The target is a fimbrial protein from Escherichia.

Target sequence: MLSKKNAIIPTTGISEYAFWCIIELCSVRSDKVIKALYEYMVLKHSRNVSCNNNGVSNGYFGCCLAKVEHVIRIVEELLSHHNGAAKKEDLAVIEK

Starting nanobody, numbered sequentially along its chain: EVQLVESGGGLVQAGGSLRLSCVASGISFSERFKAWYRQPPGNERDWVATIYGSFKVPADSVKGRFTVSRDNAKNTLYLQMNSLEPEDTATYYCWDIRLGIWGQGTLVTVSS

Here is the predicted structure of the unmutated complex.
């Protein structure tokens, strides 16, 4: 579980670049639900509007959104681990 | 081996038009996500427009003025830029996540 203070990739208001990177990592492949996710996460439309605009059921959207959110959490864990290790290495070099 | 080559940039007066091209070599563009980005002088790279299948989304700042398109037979991505403004001055890059690379870009300078 990631702290909001540590979040780099927001689940809504995500940038174009980050959204498409995350989608490429996900197993979600339906064009309709990908467009609905884009409207929800990037354009910040409501979930109902995003689903209705693209002919996607709320349940299916919810399932796919959970997959996307899971990938985001794992990516942020990986980034947090990498940045922590890099900072420790930098500090060790300086103190020596 | 794999390259993205942008072209079509140049000097243009405000209100003018340009069409940028991006040719991929060494690999075929997919039908999936592709985008144009731009980097104004001294600033960070900003998103311009995305194409995904038949789905096209321009950034708000260029909506109604710029249109992204592609020709898969020519392995080429296009950006049609109309009603150009001095604020559009930037180096323009095409991008495809599956290729994992950036090209050298093509410079667009819009004079008033």
């Amino acid at each position: 579980m990631l702290s909001k203070k540590n979040a780099i990739i927001p689940t809504t208001g995500i940038s174009e670049y980050a959204f498409w990177c995350i989608i490429e990592l996900c197993s979600v492949r339906s064009d309709k639900v990908i467009k609905a996710l884009y409207e929800y996460m990037v354009l910040k439309h409501s979930r109902n509007v995003s689903c209705n605009n693209n002919g996607v059921s709320n349940g299916y959207f919810g399932c796919c959104l959970a997959k996307v959110e899971h990938v985001i959490r794992i990516v942020e864990e990986l980034l947090s681990h990498h940045n922590g290790a890099a900072k420790k290495e930098d500090l060790a070099v300086i103190e020596k | 081996e794999v390259q993205l080559v942008e072209s079509g940039g140049g000097l243009v007066q405000a209100g003018g038009s340009l069409r940028l091209s991006c040719v991929a070599s060494g690999i075929s563009f997919s039908e999936r996500f592709k985008a144009w980005y731009r980097q104004p002088p001294g600033n960070e790279r900003d998103w311009v427009a995305t194409i995904y299948g038949s789905f096209k989304v321009p950034a708000d700042s260029v909506k109604g003025r710029f249109t992204v398109s592609r020709d898969n037979a020519k392995n080429t991505l296009y950006l049609q830029m109309n009603s150009l403004e001095p604020e559009d001055t930037a180096t323009y890059y095409c991008w495809d996540i599956r290729l994992g690379i950036w090209g050298q870009g093509t410079l667009v300078t819009v004079s008033s």

All structures and outcomes described here are predictions of a structural model, plausible but never measured.

## Mutant 1

The binder receives Y52E in CDR2 and I97F and R98Y in CDR3. The starting design cannot be placed reliably on the target, so its contacts are unknown. With these substitutions, it is predicted to bind worse. Placement remains uncertain, leaving the decline unexplained, and the start remains the working design.

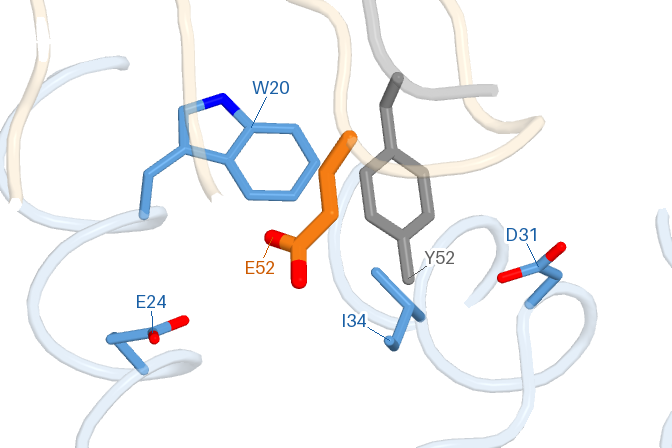
Y52E with target W20, E24, D31 and I34, showing the old side chain gray, the new orange and the target blue. Only one of the repeated predictions is pictured each time, with dashes for its possible hydrogen bonds; only those that persist from model to model count as bonds in the text.

## Mutant 2

F55Y and I97Y place tyrosines at two binder positions with no known contacts. On this prediction, binding would be about the same. Y55 lies against target D31, K32 and K35, and Y97 against target W20, C21 and E24, but these contacts bring no evident advantage and neither substitution is kept.

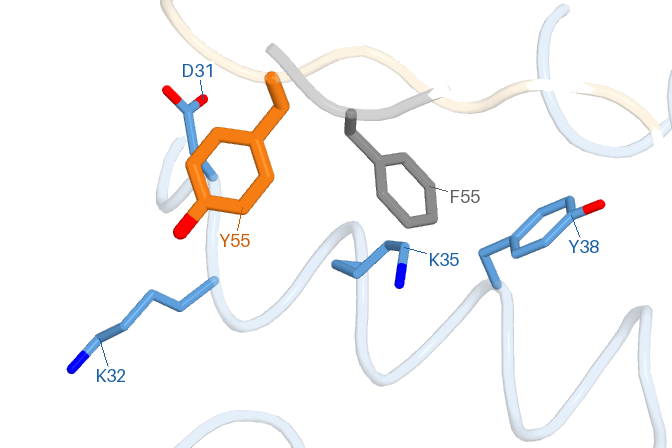
F55Y with target D31, K32, K35 and Y38.

## Mutant 3

F55L and V57M alter CDR2 of the still unplaced binder. Predicted affinity improves, and this mutant becomes the working design. L55 nestles among target W20, D31, I34 and K35, while M57 reaches target W20 and Y38. Flexible aliphatic side chains probably suit this largely hydrophobic helical surface, although neither substitution can be credited alone.

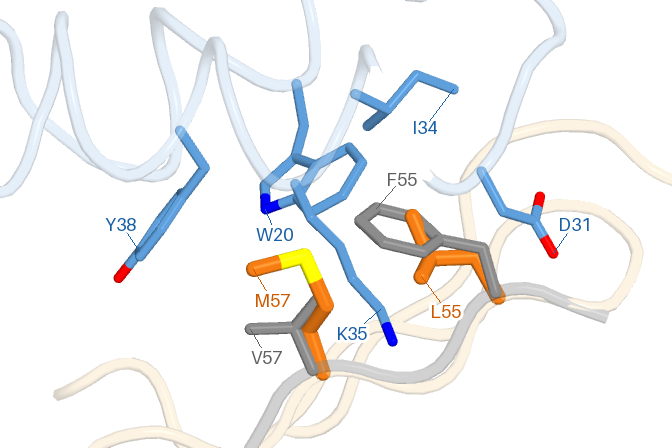
F55L and V57M with target W20, D31, I34, K35 and Y38, the old binder superimposed on the new pose.

## Mutant 4

R32D reverses a CDR1 charge that pairs with target E24 near target R29, and L55K replaces the leucine among target W20, D31, I34 and K35. With both in place, the binder is expected to bind far worse. It no longer docks convincingly, perhaps because aspartate repels target E24 or lysine brings charge into a nonpolar site.

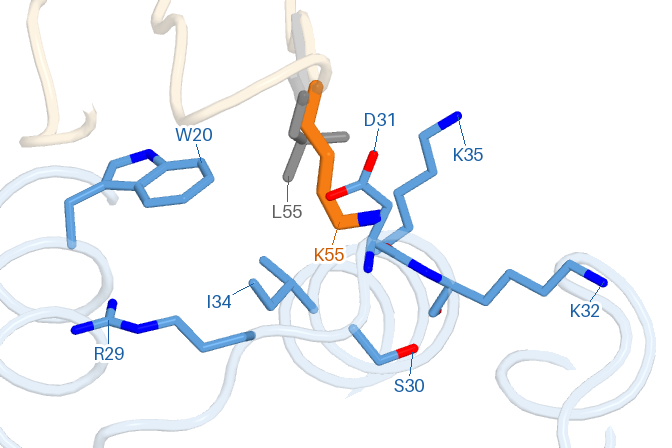
L55K with target W20, D31, I34 and K35, superimposed on the earlier design's pose.

## Mutant 5

S54N replaces a serine hydrogen-bonded to target D31, and I97V shortens a side chain touching target C21 and E24. The model suggests essentially unchanged binding, and the working design stands. N54 finds no lasting partner and V97 retains only target E24, so the lost contacts appear dispensable.

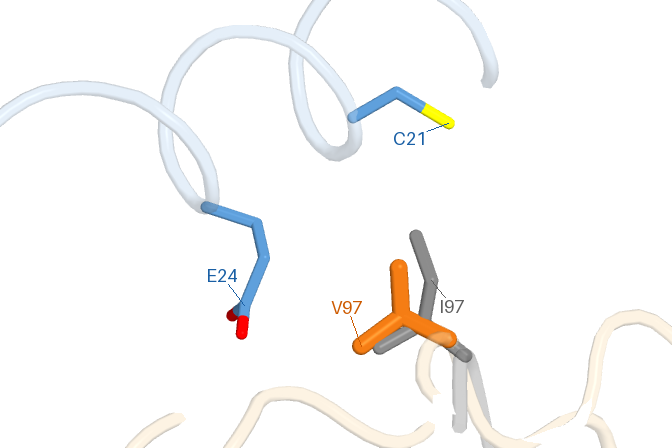
I97V with target C21 and E24.

## Mutant 6

Y52M and W95I remove binder rings that rest, respectively, on target I23 and I34 and on target Y17. Computed affinity stays level with the working design. M52 keeps target I23, while both I95 and binder I97 meet target Y17. Aliphatic packing may compensate for the missing rings.

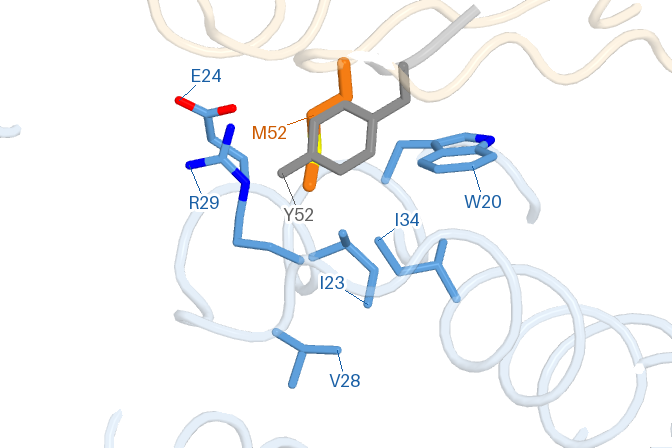
Y52M with target W20, I23 and I34.

## Mutant 7

R32H, T50L and Y52I replace the binder's salt bridge partner for target E24, its hydrogen bond partner for target W20, and its ring against target I23 and I34. So altered, the binder is predicted to bind far worse. No reliable complex emerges. Lost charge pairing or crowding of target W20 could contribute.

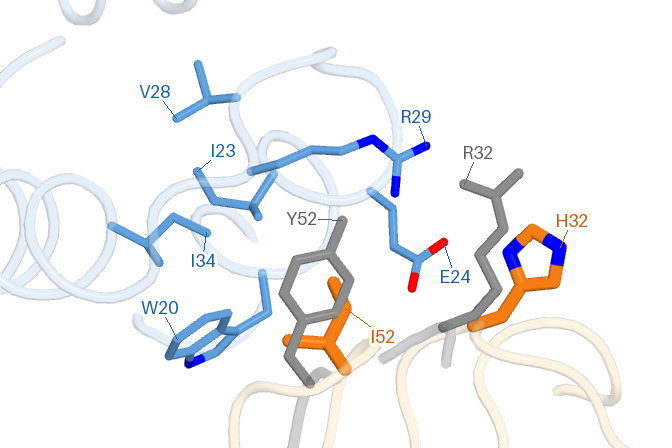
Y52I and R32H with target I23, E24, R29 and I34.

## Mutant 8

Y52K puts a charge where tyrosine meets target I23 and I34, and L55M varies the residue touching target W20, D31, I34 and K35. On this prediction, binding would hardly differ. M55 preserves those contacts and K52 forms a salt bridge with target E24, but binder S54 loses its hydrogen bond. Gains and losses may cancel.

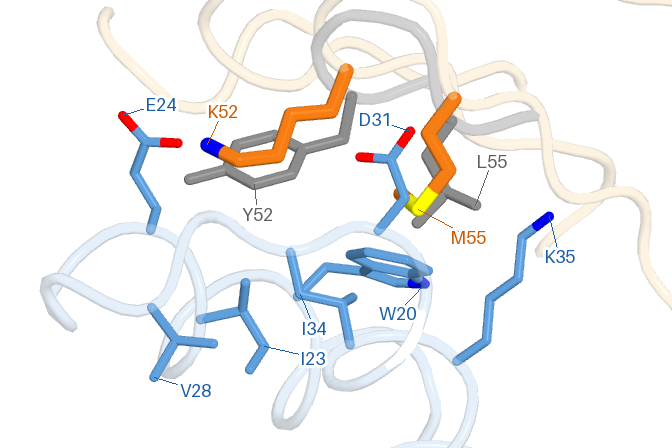
L55M and Y52K with target W20, E24, D31, I34 and K35.

## Mutant 9

S54K and W95V change the binder residues contacting target D31 and Y17, respectively. Modelled affinity shows no real departure from the working design. Neither new residue holds a contact. Binder L55 leaves target W20, and binder R98 replaces I97 against target E24, suggesting an interface able to absorb some rearrangement.

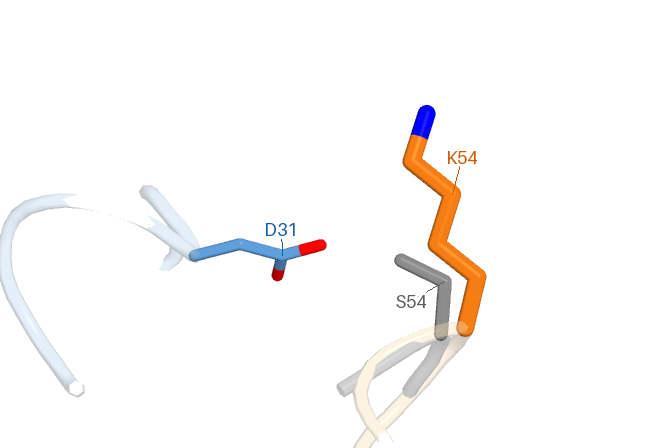
S54K with target D31.

## Mutant 10

F29I alters a binder residue without a stable partner, Y52I the ring on target I23 and I34, and S54E the serine bonded to target D31. With these in place, the binder is expected to bind worse. I52 shifts to target W20, which binder L55 loses, and E54 only grazes target D31. Repulsion between the carboxylates is one possible cause.

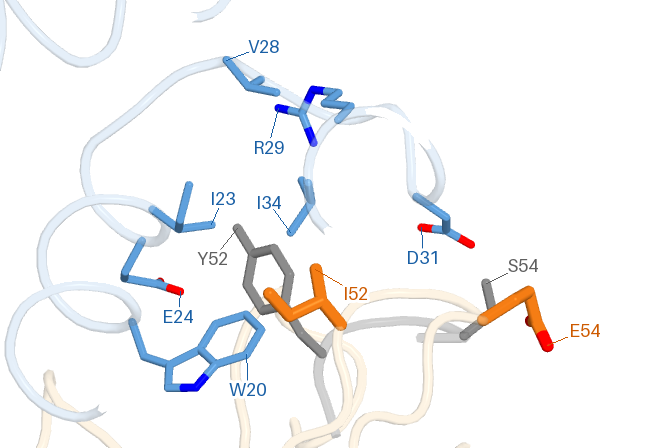
Y52I and S54E with target W20, I23, D31 and I34.

## Mutant 11

R32L and T50L substitute leucine for the polar partners of target E24 and W20. The prediction is for much weaker binding, with no dependable placement. Leucine can form neither the salt bridge nor the hydrogen bond. As in mutant 7, both positions change together, so their effects cannot be separated.

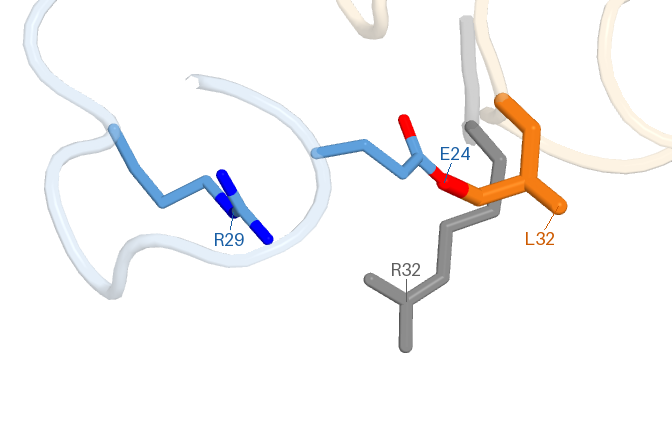
R32L with target E24 and R29.

## Mutant 12

F33V and T50V change two binder residues lying on target W20. F33 also bonds to target E24 through the backbone, and T50 hydrogen-bonds to the tryptophan. Predicted affinity is about the same. Both valines touch target W20, and V33 keeps the backbone bond while adding packing against target E24. Since valine resembles threonine in shape, size may matter more than the hydroxyl at position 50.

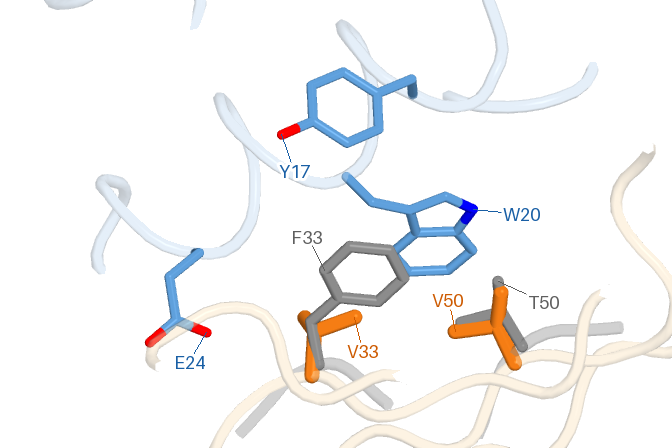
F33V and T50V with target Y17, W20 and E24.

## Mutant 13

F33Y adds a hydroxyl beside target W20 and E24, Y52T shrinks the residue on target I23 and I34, and S54Y enlarges the partner of target D31. Carrying all three, the binder is predicted to bind worse. Its position becomes uncertain, so contacts cannot identify the cause.

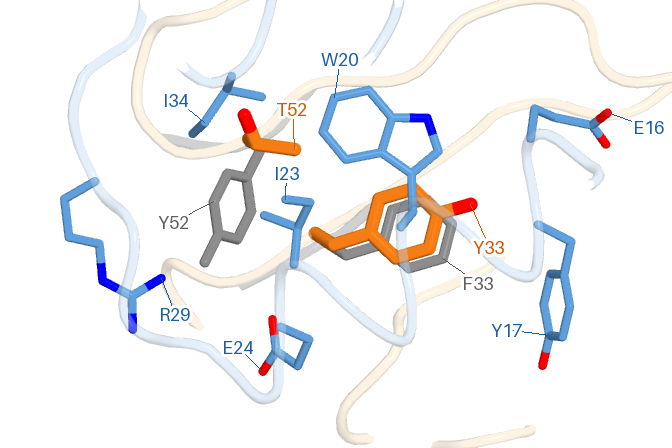
F33Y and Y52T with target W20, I23, E24 and I34, superimposed on the earlier design's pose.

## Mutant 14

F33I replaces the ring beside target W20 and E24, Y52A the ring on target I23 and I34, and M57Q the methionine on target W20 and Y38. According to the model, binding would weaken. I33 touches target I23 and E24 but loses W20, A52 merely brushes target W20 and D31, and Q57 keeps methionine's neighbours. Reduced hydrophobic burial is a likely explanation.

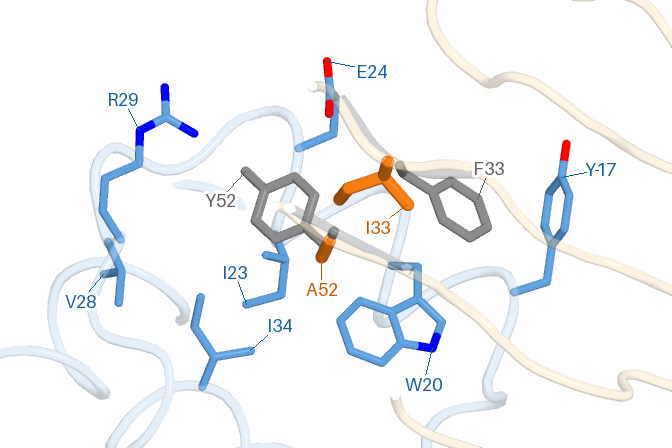
F33I and Y52A with target W20, I23, E24 and I34.

## Mutant 15

F33L changes the residue packed against target W20 and backbone-bonded to target E24, while W95F reduces the ring on target Y17. Computed affinity improves greatly, making this the working design. L33 spans target W20, I23 and E24 without the backbone bond, and binder W102 joins F95 on target Y17. The smaller hydrophobic pair may seat the target helix more snugly.

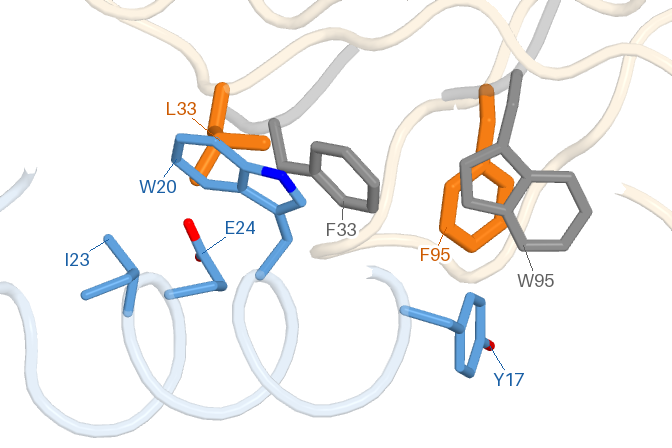
F33L and W95F with target Y17, W20, I23 and E24.

## Mutant 16

L33I moves the branch of the side chain on target W20, I23 and E24, T50I enlarges the hydrogen bond partner of target W20, and F95S removes the ring on target Y17. With these in place, the binder is expected to bind far worse. I33 keeps its neighbours and regains the backbone bond, while I50 packs without hydrogen bonding. Binder S95 and W102 lose target Y17, and binder I97 loses target E24. Uncovering the tyrosine or crowding at position 50 may contribute.

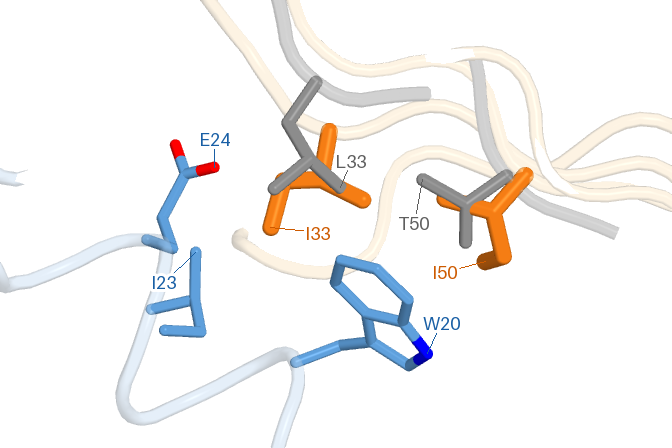
L33I and T50I with target W20, I23 and E24.

## Mutant 17

Y52L replaces a tyrosine now touching target I23, R29 and I34 and hydrogen-bonded to that arginine. L55N and M57W change the pair covering target W20, D31, I34, K35 and Y38. On this prediction, binding would be much weaker. No trustworthy pose remains, possibly because asparagine is too polar or tryptophan too bulky for this patch.

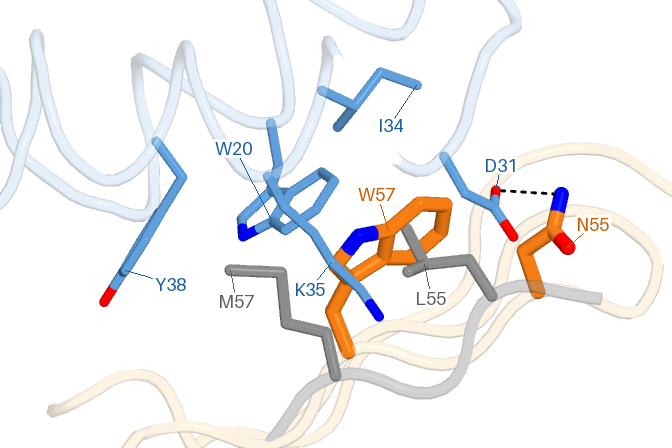
L55N and M57W with target W20, D31, I34, K35 and Y38.

## Mutant 18

F29I, K34M and G53R alter binder residues that lack persistent target contacts. Predicted affinity improves, and all three enter the working design. I29 and M34 remain out of contact, R53 lies against target R29 despite their like charges, and binder W102 leaves target Y17. Arginines can stack, and the other substitutions might stabilise CDR1, but the contacts do not clearly explain the gain.

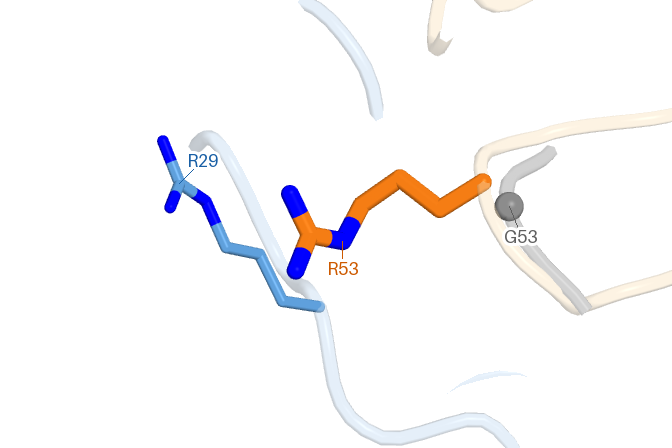
G53R with target R29.

## Mutant 19

S54G removes the hydroxyl bonded to target D31, and I97V trims the residue on target C21 and E24. With both in place, the binder is predicted to bind about as well, and neither is kept. G54 scarcely reaches target D31, while V97 and binder R98 touch target E24. As in mutant 5, the lost contacts seem minor.

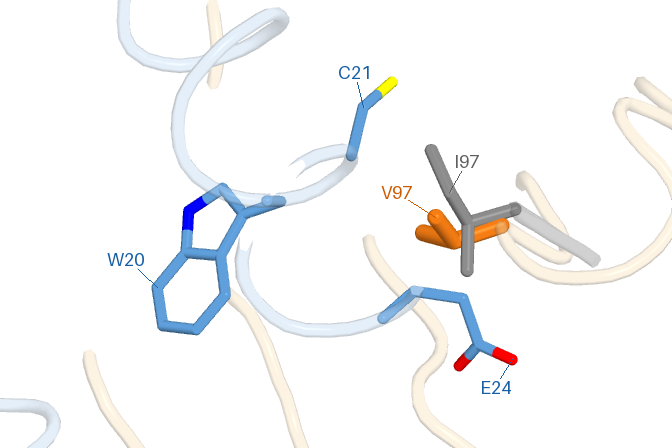
I97V with target W20, C21 and E24.

## The resulting design

The best design is mutant 18, which carries F29I, F33L, K34M, G53R, F55L, V57M and W95F. It is confidently placed and predicted to bind far better than the start.

Final sequence: EVQLVESGGGLVQAGGSLRLSCVASGISISERLMAWYRQPPGNERDWVATIYRSLKMPADSVKGRFTVSRDNAKNTLYLQMNSLEPEDTATYYCFDIRLGIWGQGTLVTVSS

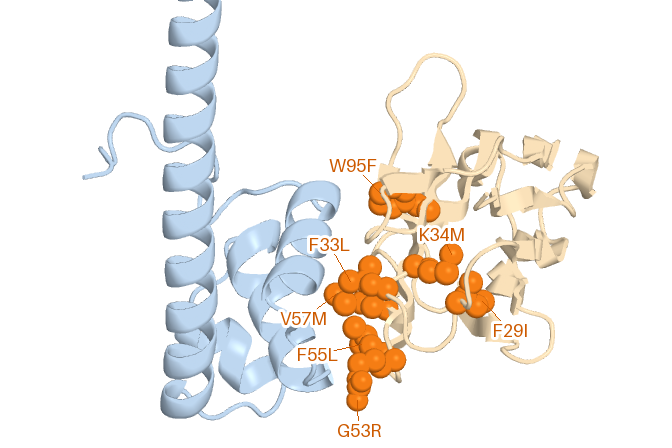
The final complex, with the target pale blue, the binder pale orange and side chains differing from the start as orange spheres.

The predictions favor a binder that surrounds target W20 with moderately sized, mostly hydrophobic side chains. Binder L33, T50, L55 and M57 do so alongside framework W47, and this cluster extends to target I23, I34 and Y38. Binder F95 and framework Y37 cover target Y17. Position 55 accepts leucine or methionine, and position 50 threonine or valine. A positive charge near target E24 also appears favored, supplied earlier by binder R32 and finally by R98. Binder position 52 accommodates the long side chains of tyrosine, methionine and lysine, while the hydrogen bond from S54 seems optional.

The predictions argue against leucine or isoleucine at binder position 50, lysine or asparagine at 55, glutamine or tryptophan at 57, tyrosine or isoleucine at 33, and serine at 95. They likewise discourage replacing R32, placing small, branched or acidic residues at 52, and placing glutamate or tyrosine at 54. Each of these substitutions comes with others, so the individual preferences remain inferences.